The starting design was a 115-residue nanobody directed at an Lrp/AsnC family transcriptional regulator from Burkholderiaceae, possibly a single domain of it. All structures here were computed, and every effect comes from comparing predicted interfaces rather than from measurement.

Target sequence: MQASQTQIDAFNSLSTKEISDTQKRIVETFGGDLRLTFTREEIAARVSLKVATVCGRVNELVKAGVLAGRGDTKRPGHRNKEQLIGLPVEVAA

Starting nanobody: QVQLVESGGGLVQAGGSLRLSCAASGFTSEILVMAWYRQAPGKEREWVAAIYPSSDETKYADSVKGRFTISRDNAKNTVYLQMNSLKPEDTAVYYCYVLSRRQYWGQGTQVTVSA

Backbone model:
Amino acid sequence: MQASQTQIDAFNSLSTKEISDTQKRIVETFGGDLRLTFTREEIAARVSLKVATVCGRVNELVKAGVLAGRGDTKRPGHRNKEQLIGLPVEVAA
Amino acid sequence: QVQLVESGGGLVQAGGSLRLSCAASGFTSEILVMAWYRQAPGKEREWVAAIYPSSDETKYADSVKGRFTISRDNAKNTVYLQMNSLKPEDTAVYYCYVLSRRQYWGQGTQVTVSA
């Protein structure tokens, strides 16, 4: 059974135009400050959500161009780099 | 085409007030953040304040808390910065910033605060 046109329209609106409340809360952690970068775990702590939930929302925001990868960090005693997330930074204005 | 037009800058005595406006037009995607930055000669551009259109929540840099108020017109894509108790160190070019699918910057408006 195919989804109704109303269900398809609602899905497309959410996937292409509308940002969820959780996604907006995540964007708000950066305060409009281009200098701020956080790992996904740091974002999760700041918004008081599970890391798995934040990972999914951050991935969506990066695909949408609302957030961007801002390099990696390597913490002492860790083998793997952790990706830093921040607001997009354009080279030319 | 997307445009950001700042206005309201000028020369004011210390202790005085100014209200900056930024009219945003041409956006076809949701605006997520509207903000003000400033840059004094020879210094790096610094963040001043932000507002989030979905919630109207606001945030401020420590240096302006209690003196500056960011707001917006709900019916328009216009953001304001009310600057009170101005100090000479507030002298800078003030830039409107908007985040949607991309970052957009205005041309800037000069604010000069004389002692």
């Amino acid at each position: 059974m195919q989804a109704s046109q109303t269900q398809i329209d609602a899905f497309n609106s959410l996937s292409t135009k509308e940002i969820s409340d959780t996604q907006k809360r995540i964007v708000e952690t950066f305060g409009g400050d281009l200098r701020l970068t956080f790992t996904r775990e740091e974002i999760a702590a700041r918004v008081s959500l599970k890391v798995a939930t934040v990972c999914g929302r951050v991935n969506e925001l990066v695909k949408a161009g609302v957030l961007a990868g801002r390099g990696d960090t390597k913490r002492p005693g860790h083998r793997n780099k952790e990706q830093l997330i921040g607001l997009p930074v354009e080279v030319a204005a | 085409q997307v445009q950001l037009v700042e206005s309201g800058g000028g020369l004011v005595q210390a202790g005085g007030s100014l209200r900056l406006s930024c009219a945003a037009s041409g956006f076809t995607s949701e605006i997520l953040v509207m903000a003000w930055y400033r840059q004094a000669p020879g210094k790096e551009r610094e963040w001043v304040a932000a507002i989030y259109p979905s919630s109207d929540e606001t945030k401020y840099a420590d240096s302006v808390k209690g003196r500056f108020t960011i707001s917006r017109d709900n019916a328009k894509n216009t953001v304001y910065l009310q600057m009170n108790s101005l100090k000479p160190e507030d002298t800078a070019v003030y830039y409107c910033y908007v985040l949607s699918r991309r970052q957009y910057w205005g041309q800037g408006t000069q604010v000069t605060v004389s002692a």

Numbering is sequential along each chain, not by an antibody scheme. The nanobody's CDR1 and CDR2 met the target helix carrying Lys24 and Glu28. Its framework residues Tyr37, Trp47 and Trp105 lay along the following target loop, Gly31 to Leu34, while CDR3 reached the target's Pro88.

## Round 1

L32P+Y52F+Q103R gave a far poorer predicted binder than the starting design. In CDR1, Leu32 had rested against the target's Ile19 and Val66. Tyr52 in CDR2 had hydrogen-bonded to the target backbone at Glu28 and Gly31, and Gln103 in CDR3 to that of Pro88. The variant could not be placed reliably, and the three effects could not be separated.

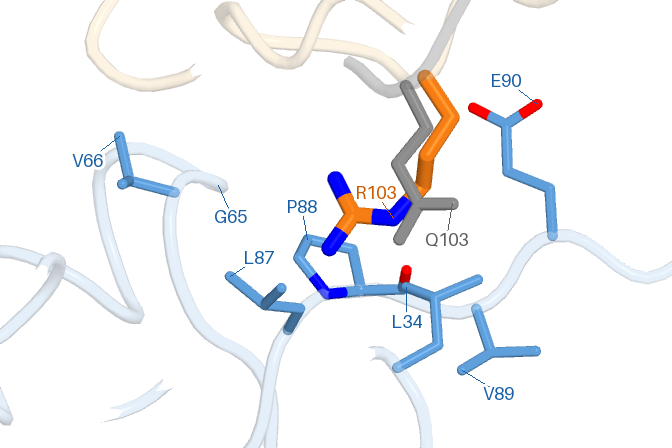
Q103R overlaid on the earlier pose near target Leu87, Pro88 and Val89, with the old side chain gray, the new one orange and target residues blue. The close-ups each come from a single predicted structure, whose polar contacts are dashed; the discussion ignores those that don't recur across predictions.

## Round 2

With E30H+Y52F+L99V, predicted affinity decreased sharply. Glu30 in CDR1 had formed a salt bridge with the target's Lys24, which histidine cannot reproduce. Valine shortened CDR3's Leu99, which had touched the target's Pro88, and phenylalanine removed the Tyr52 hydroxyl. No dependable pose emerged to show which mattered.

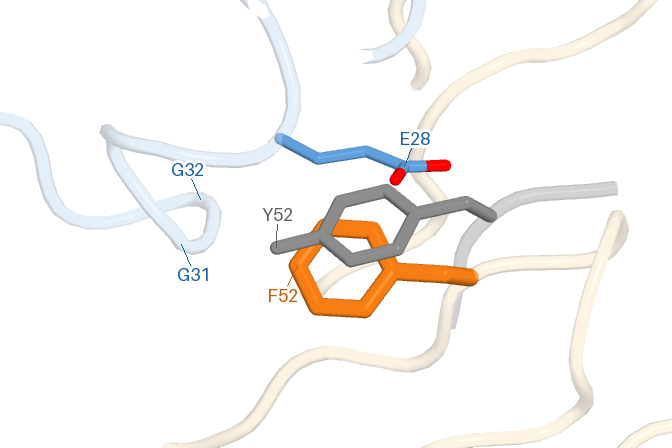
Y52F beside target Glu28, Gly31 and Gly32.

## Round 3

E30D+S54D+Y97R was a large predicted loss, with an uncertain binding mode. Asp30 kept the charge on a shorter side chain. The other changes put an acid at CDR2's Ser54, beside the target's Lys24, and a base at CDR3's Tyr97, against the target's Leu34. Arginine may have suited that hydrophobic neighbour badly, but it was not tested alone.

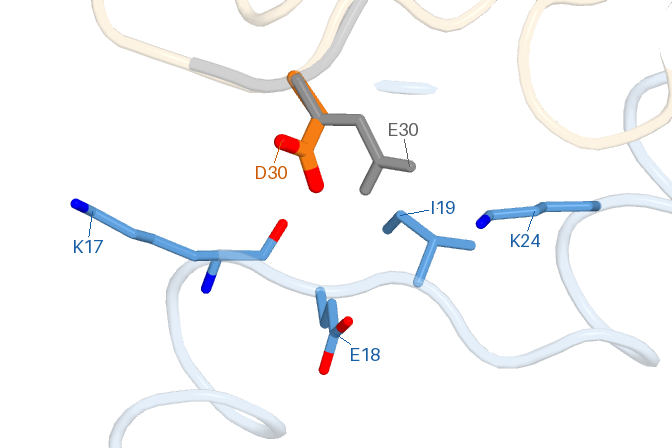
E30D overlaid on the earlier pose near target Ile19 and Lys24.

## Round 4

L99F alone was expected to reduce affinity greatly. Leucine had sat against the target's Pro88, whereas the phenylalanine variant found no convincing position. Both side chains are hydrophobic, so shape was the likely problem: a rigid ring may not fit where a branched chain did.

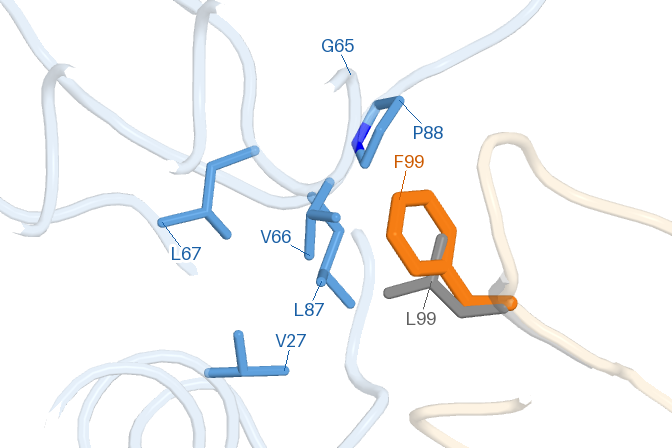
L99F overlaid on the earlier pose among target Val27, Val66, Leu87 and Pro88.

## Round 5

Predicted affinity was much lower for Y52K+S54D+K59Y. All three changes fell in CDR2. They replaced the ring lying on the target's Glu28 and Gly31, put an acid near its Lys24, and removed the lysine that hydrogen-bonded to its Glu28 backbone. The new charges looked complementary on paper, yet no trustworthy complex resulted.

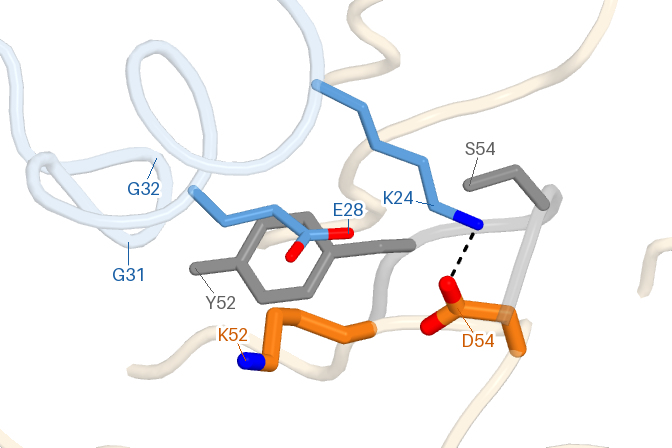
Y52K and S54D near target Lys24, Glu28 and Gly31.

## Round 6

A50N produced a large predicted loss and left the pose unresolved. Ala50 in CDR2 had only grazed the target's Gly31 and Gly32. Glycines let a partner approach the backbone closely, so there was probably little room for a larger, polar side chain.

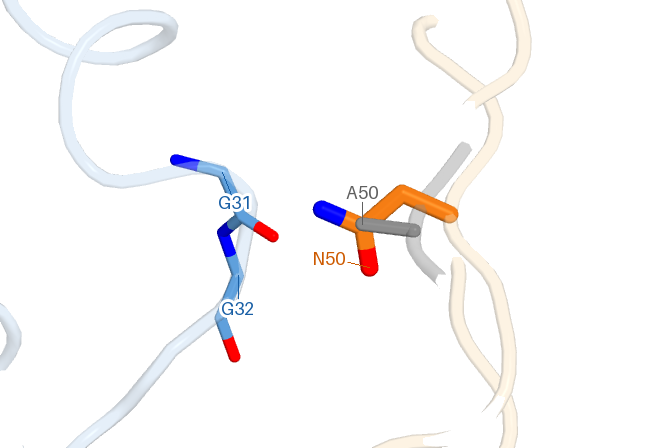
A50N facing target Gly31 and Gly32.

## Round 7

Y52F on its own was a far better predicted binder and became the best design so far. The ring still lay against the target's Glu28 and Gly31, although the backbone hydrogen bonds were gone. Elsewhere, the binder's Tyr97 gained contact with target Gly32. Its Glu30 lost a hydrogen bond to the target's Ile19 backbone, Leu32 left target Val66, and Ser54 no longer leaned on target Lys24.

Those contacts do not explain the gain. Possibly the hydroxyl was costly to bury or held the nanobody slightly askew. The result also suggests that the accompanying changes drove the losses in rounds 1 and 2.

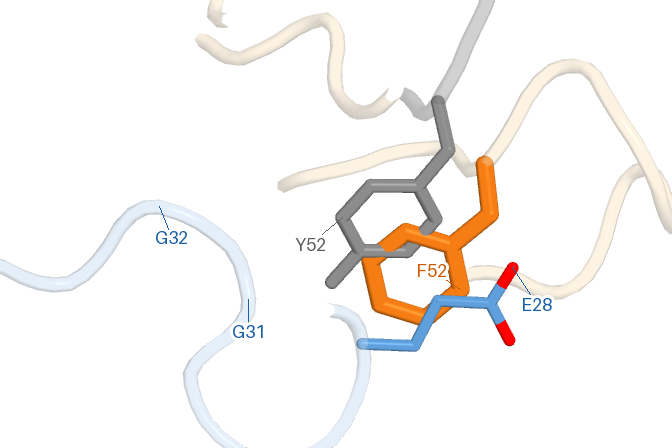
Y52F against target Glu28, Gly31 and Gly32.

## Round 8

Against the new Phe52 design, E30F+F52R+R102P made predicted affinity fall steeply. It gave up the salt bridge to the target's Lys24 and replaced the nonpolar ring at position 52 with a charge. Arg102 in CDR3 had no consistent target contact, though proline could have reshaped the loop. Without a reliable pose, each remained a possible cause.

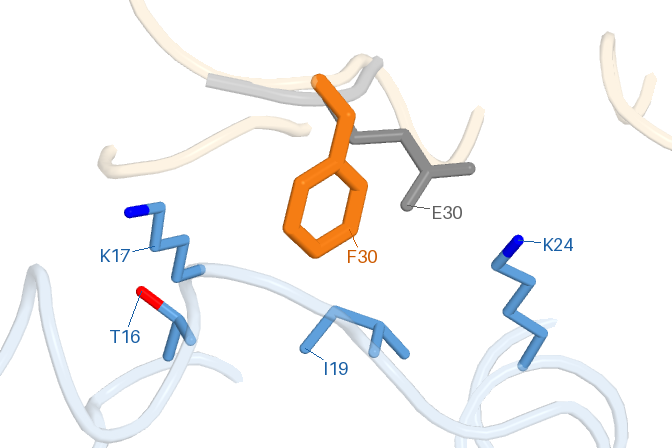
E30F overlaid on the earlier pose near target Thr16, Ile19 and Lys24.

## Round 9

R101Y left predicted affinity about unchanged and was not kept. Arg101 in CDR3 had only brushed the target's Thr16, Gly65 and Val66. Tyrosine settled against target Leu14, Ile19 and Val66 and hydrogen-bonded to the Lys17 backbone. The contacts do not reveal why this fuller engagement brought no benefit.

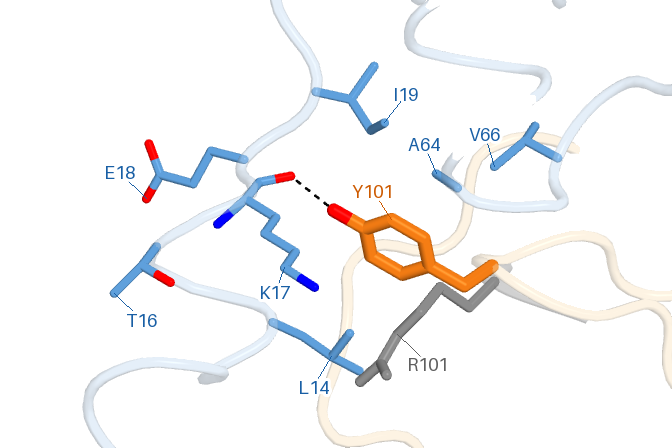
R101Y among target Leu14, Lys17, Ile19 and Val66.

## Round 10

E30F+E57R+R101S was a much poorer predicted binder. In CDR2, Arg57 turned an acid-acid encounter with the target's Glu28 into a salt bridge. However, Phe30 lost the salt bridge to target Lys24 and merely skimmed Thr16, while Ser101 made only glancing contacts. The Lys24 pairing may have been worth more than the new one, though no change was isolated.

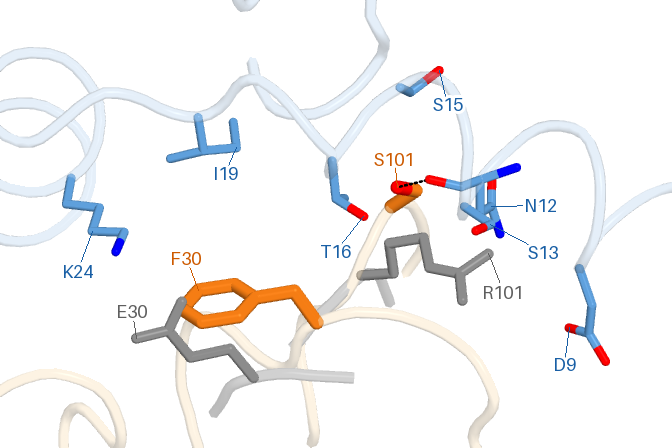
R101S and E30F near target Asn12, Ser15, Thr16 and Lys24.

## Round 11

For V33H+S54M+Y97K, predicted affinity was far lower and the placement doubtful. Val33 in CDR1 had lightly touched the target's Val27, Gly31 and Gly32, and Tyr97 had covered that same Gly32. Ser54 now hydrogen-bonded to target Glu28, which methionine could not do in the same way. Crowding or charge at the glycine loop may also have contributed.

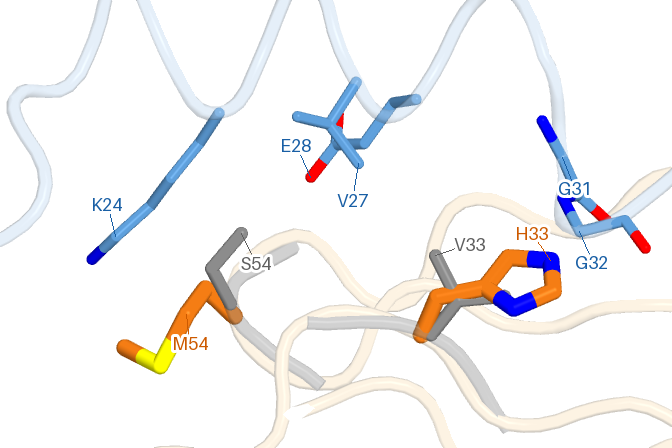
V33H and S54M overlaid on the earlier pose near target Val27, Glu28 and Gly31.

## Round 12

E30D alone made no appreciable difference to predicted affinity, so Glu30 stayed. Aspartate kept the salt bridge and nestled against the target's Lys24, as the binder's Leu32 now did too. Either acid apparently served, which points toward the other changes as the trouble in round 3.

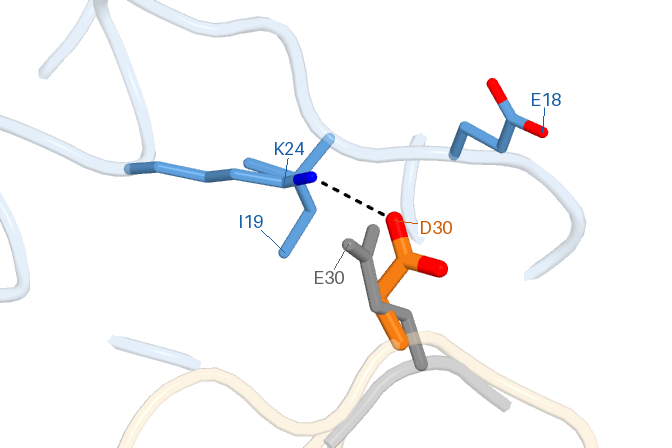
E30D beside target Glu18, Ile19 and Lys24.

## Round 13

V33R+R101N+Q103L was expected to reduce affinity severely. Arginine brought bulk and charge to position 33, next to the target's glycines, and asparagine shortened the loosely engaged Arg101. Leucine lacked the amide with which Gln103 could bond to the target's Pro88 backbone. No credible arrangement was found to distinguish these effects.

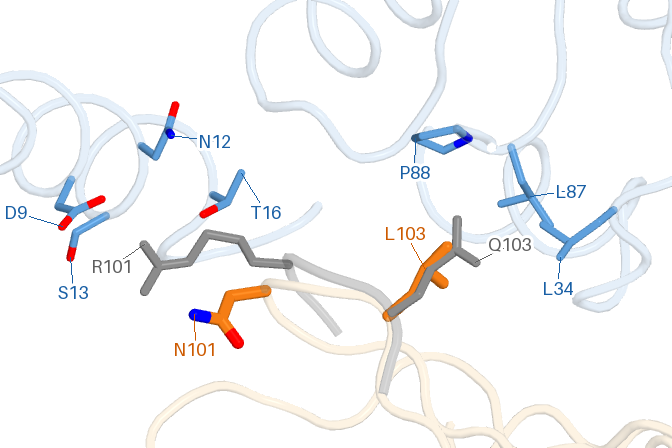
R101N and Q103L overlaid on the earlier pose near target Thr16, Leu34 and Pro88.

## Round 14

A large predicted loss followed E30K+R102G+Q103R, with no settled pose. Lys30 put a positive charge where an acid had paired with the target's Lys24, making repulsion plausible. Glycine may also have loosened CDR3, and arginine may have disturbed the hydrogen bond to target Pro88.

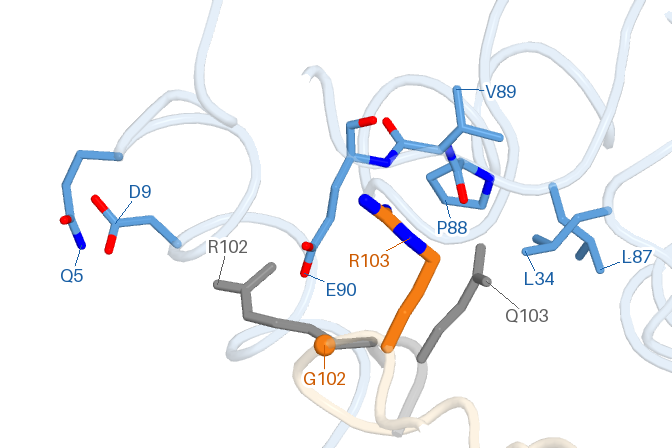
Q103R and R102G near target Leu87, Pro88 and Glu90.

## Round 15

L99A decreased predicted affinity drastically. In the best design so far, Leu99 leaned on the target's Leu87, and trimming it to a methyl group left the complex ill-defined. Together with L99F, this suggests a hydrophobic site with a narrow tolerance for size and shape.

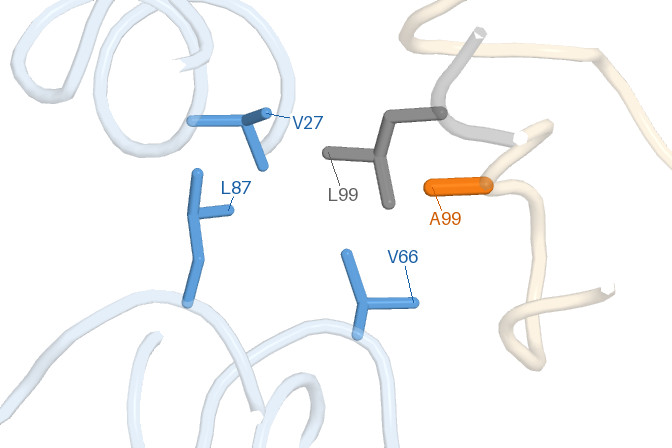
L99A overlooking target Val27, Val66 and Leu87.

## Round 16

E30D+F52I+S55T was a clear predicted gain and became the best design so far. Asp30 lay against the target's Lys24 and kept the salt bridge, despite approaching its acidic Glu18. Ile52 retained contact with target Glu28 but not Gly31, which the binder's Val33 now covered. Leu32 gained contact with target Lys24, and Lys59 bonded to the target's Thr29 backbone. Position 55 in CDR2 had no lasting contact as either residue.

Since E30D alone was neutral, the gain probably involved F52I, S55T or the combination. A smaller hydrophobe at position 52 may have let its neighbours settle closer.

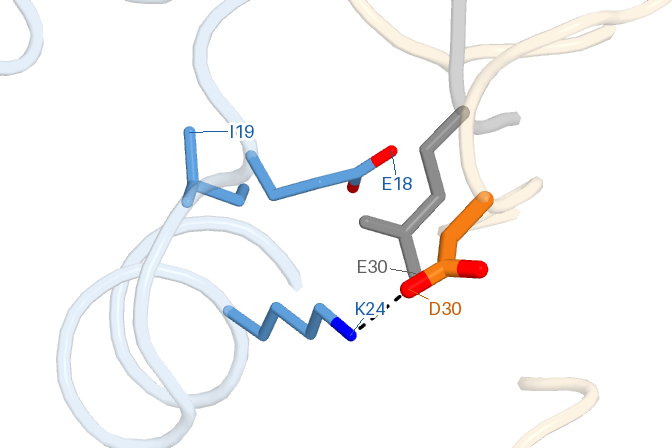
E30D near target Glu18, Ile19 and Lys24.

## Round 17

L32W+R101M+Q103F gave much lower predicted affinity than the round 16 design, and no assured pose. Leu32 had fitted against the target's Lys24 and Val27, where tryptophan may have been too large. Arg101 had been hydrogen-bonding to the target backbone at Leu14 and Lys17, and Gln103 at Pro88. Neither replacement side chain could donate such bonds.

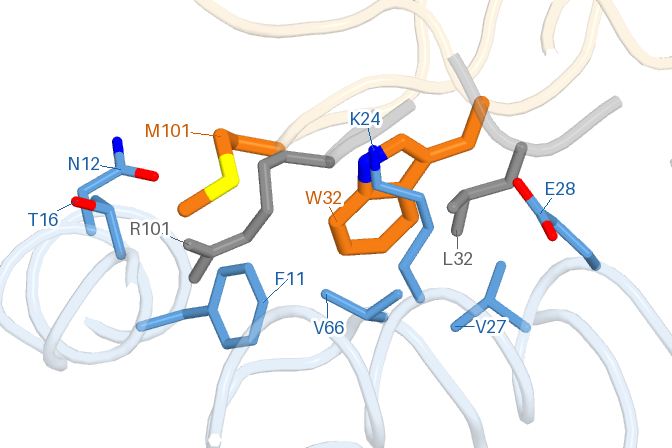
L32W and R101M near target Thr16, Lys24, Val27 and Val66.

## Round 18

With V33I+A50I+E57F, the design became a far poorer predicted binder whose position was unclear. Val33 and Ala50 both sat against the target's Gly31, while Glu57 had no persistent partner. Enlarging both small residues could have pushed the glycine loop away, consistent with A50N, although Phe57 cannot be excluded.

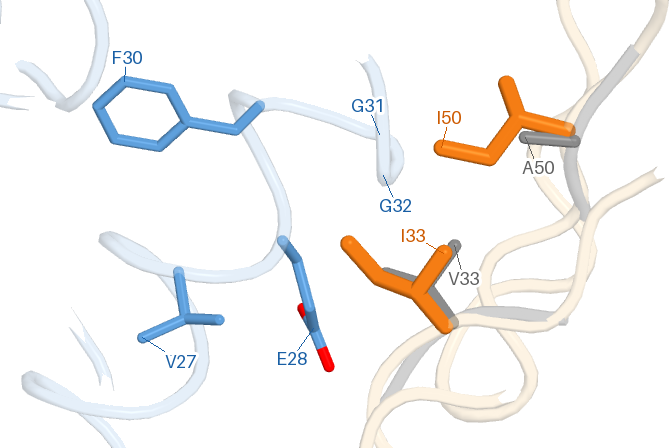
V33I and A50I overlaid on the earlier pose near target Val27, Gly31 and Gly32.

## What the predictions favor

The best design overall came from round 16 and differed from the start by E30D+Y52I+S55T. It was a far better predicted binder, with a confidently modelled interface.

Final nanobody: QVQLVESGGGLVQAGGSLRLSCAASGFTSDILVMAWYRQAPGKEREWVAAIIPSTDETKYADSVKGRFTISRDNAKNTVYLQMNSLKPEDTAVYYCYVLSRRQYWGQGTQVTVSA

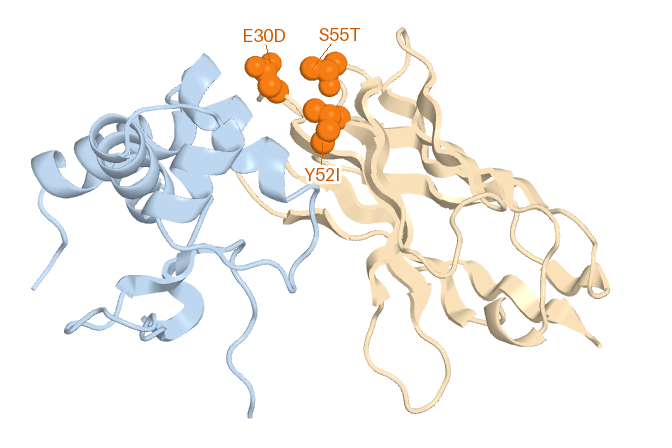
The whole final complex, with the target pale blue, the binder pale orange and side chains that differ from the start as orange spheres.

The predictions favor a close fit around the target's Gly31 to Leu34 loop. Small Val33 and Ala50 met its Gly31, while the binder's aromatic Tyr37, Trp47, Tyr97 and Trp105 lined the loop. The three framework aromatics were never varied, so their importance is inferred from contacts.

Along the target helix, the predictions favor an acid at binder position 30 for Lys24 and a nonpolar residue, isoleucine or phenylalanine, at position 52 against Glu28. Leucine suited position 99, near target Val27 and Leu87. Binder Leu32, Ser54, Lys59 and Gln103 also made contacts worth preserving, though they were only changed in combinations. Position 101 accepted arginine or tyrosine.

The clearest things to avoid are a hydroxyl on the ring at position 52, a bulkier polar residue at 50, and either shrinking Leu99 or making it aromatic. Removing the acid at 30 or enlarging Val33 also looked unfavorable, but only alongside other changes.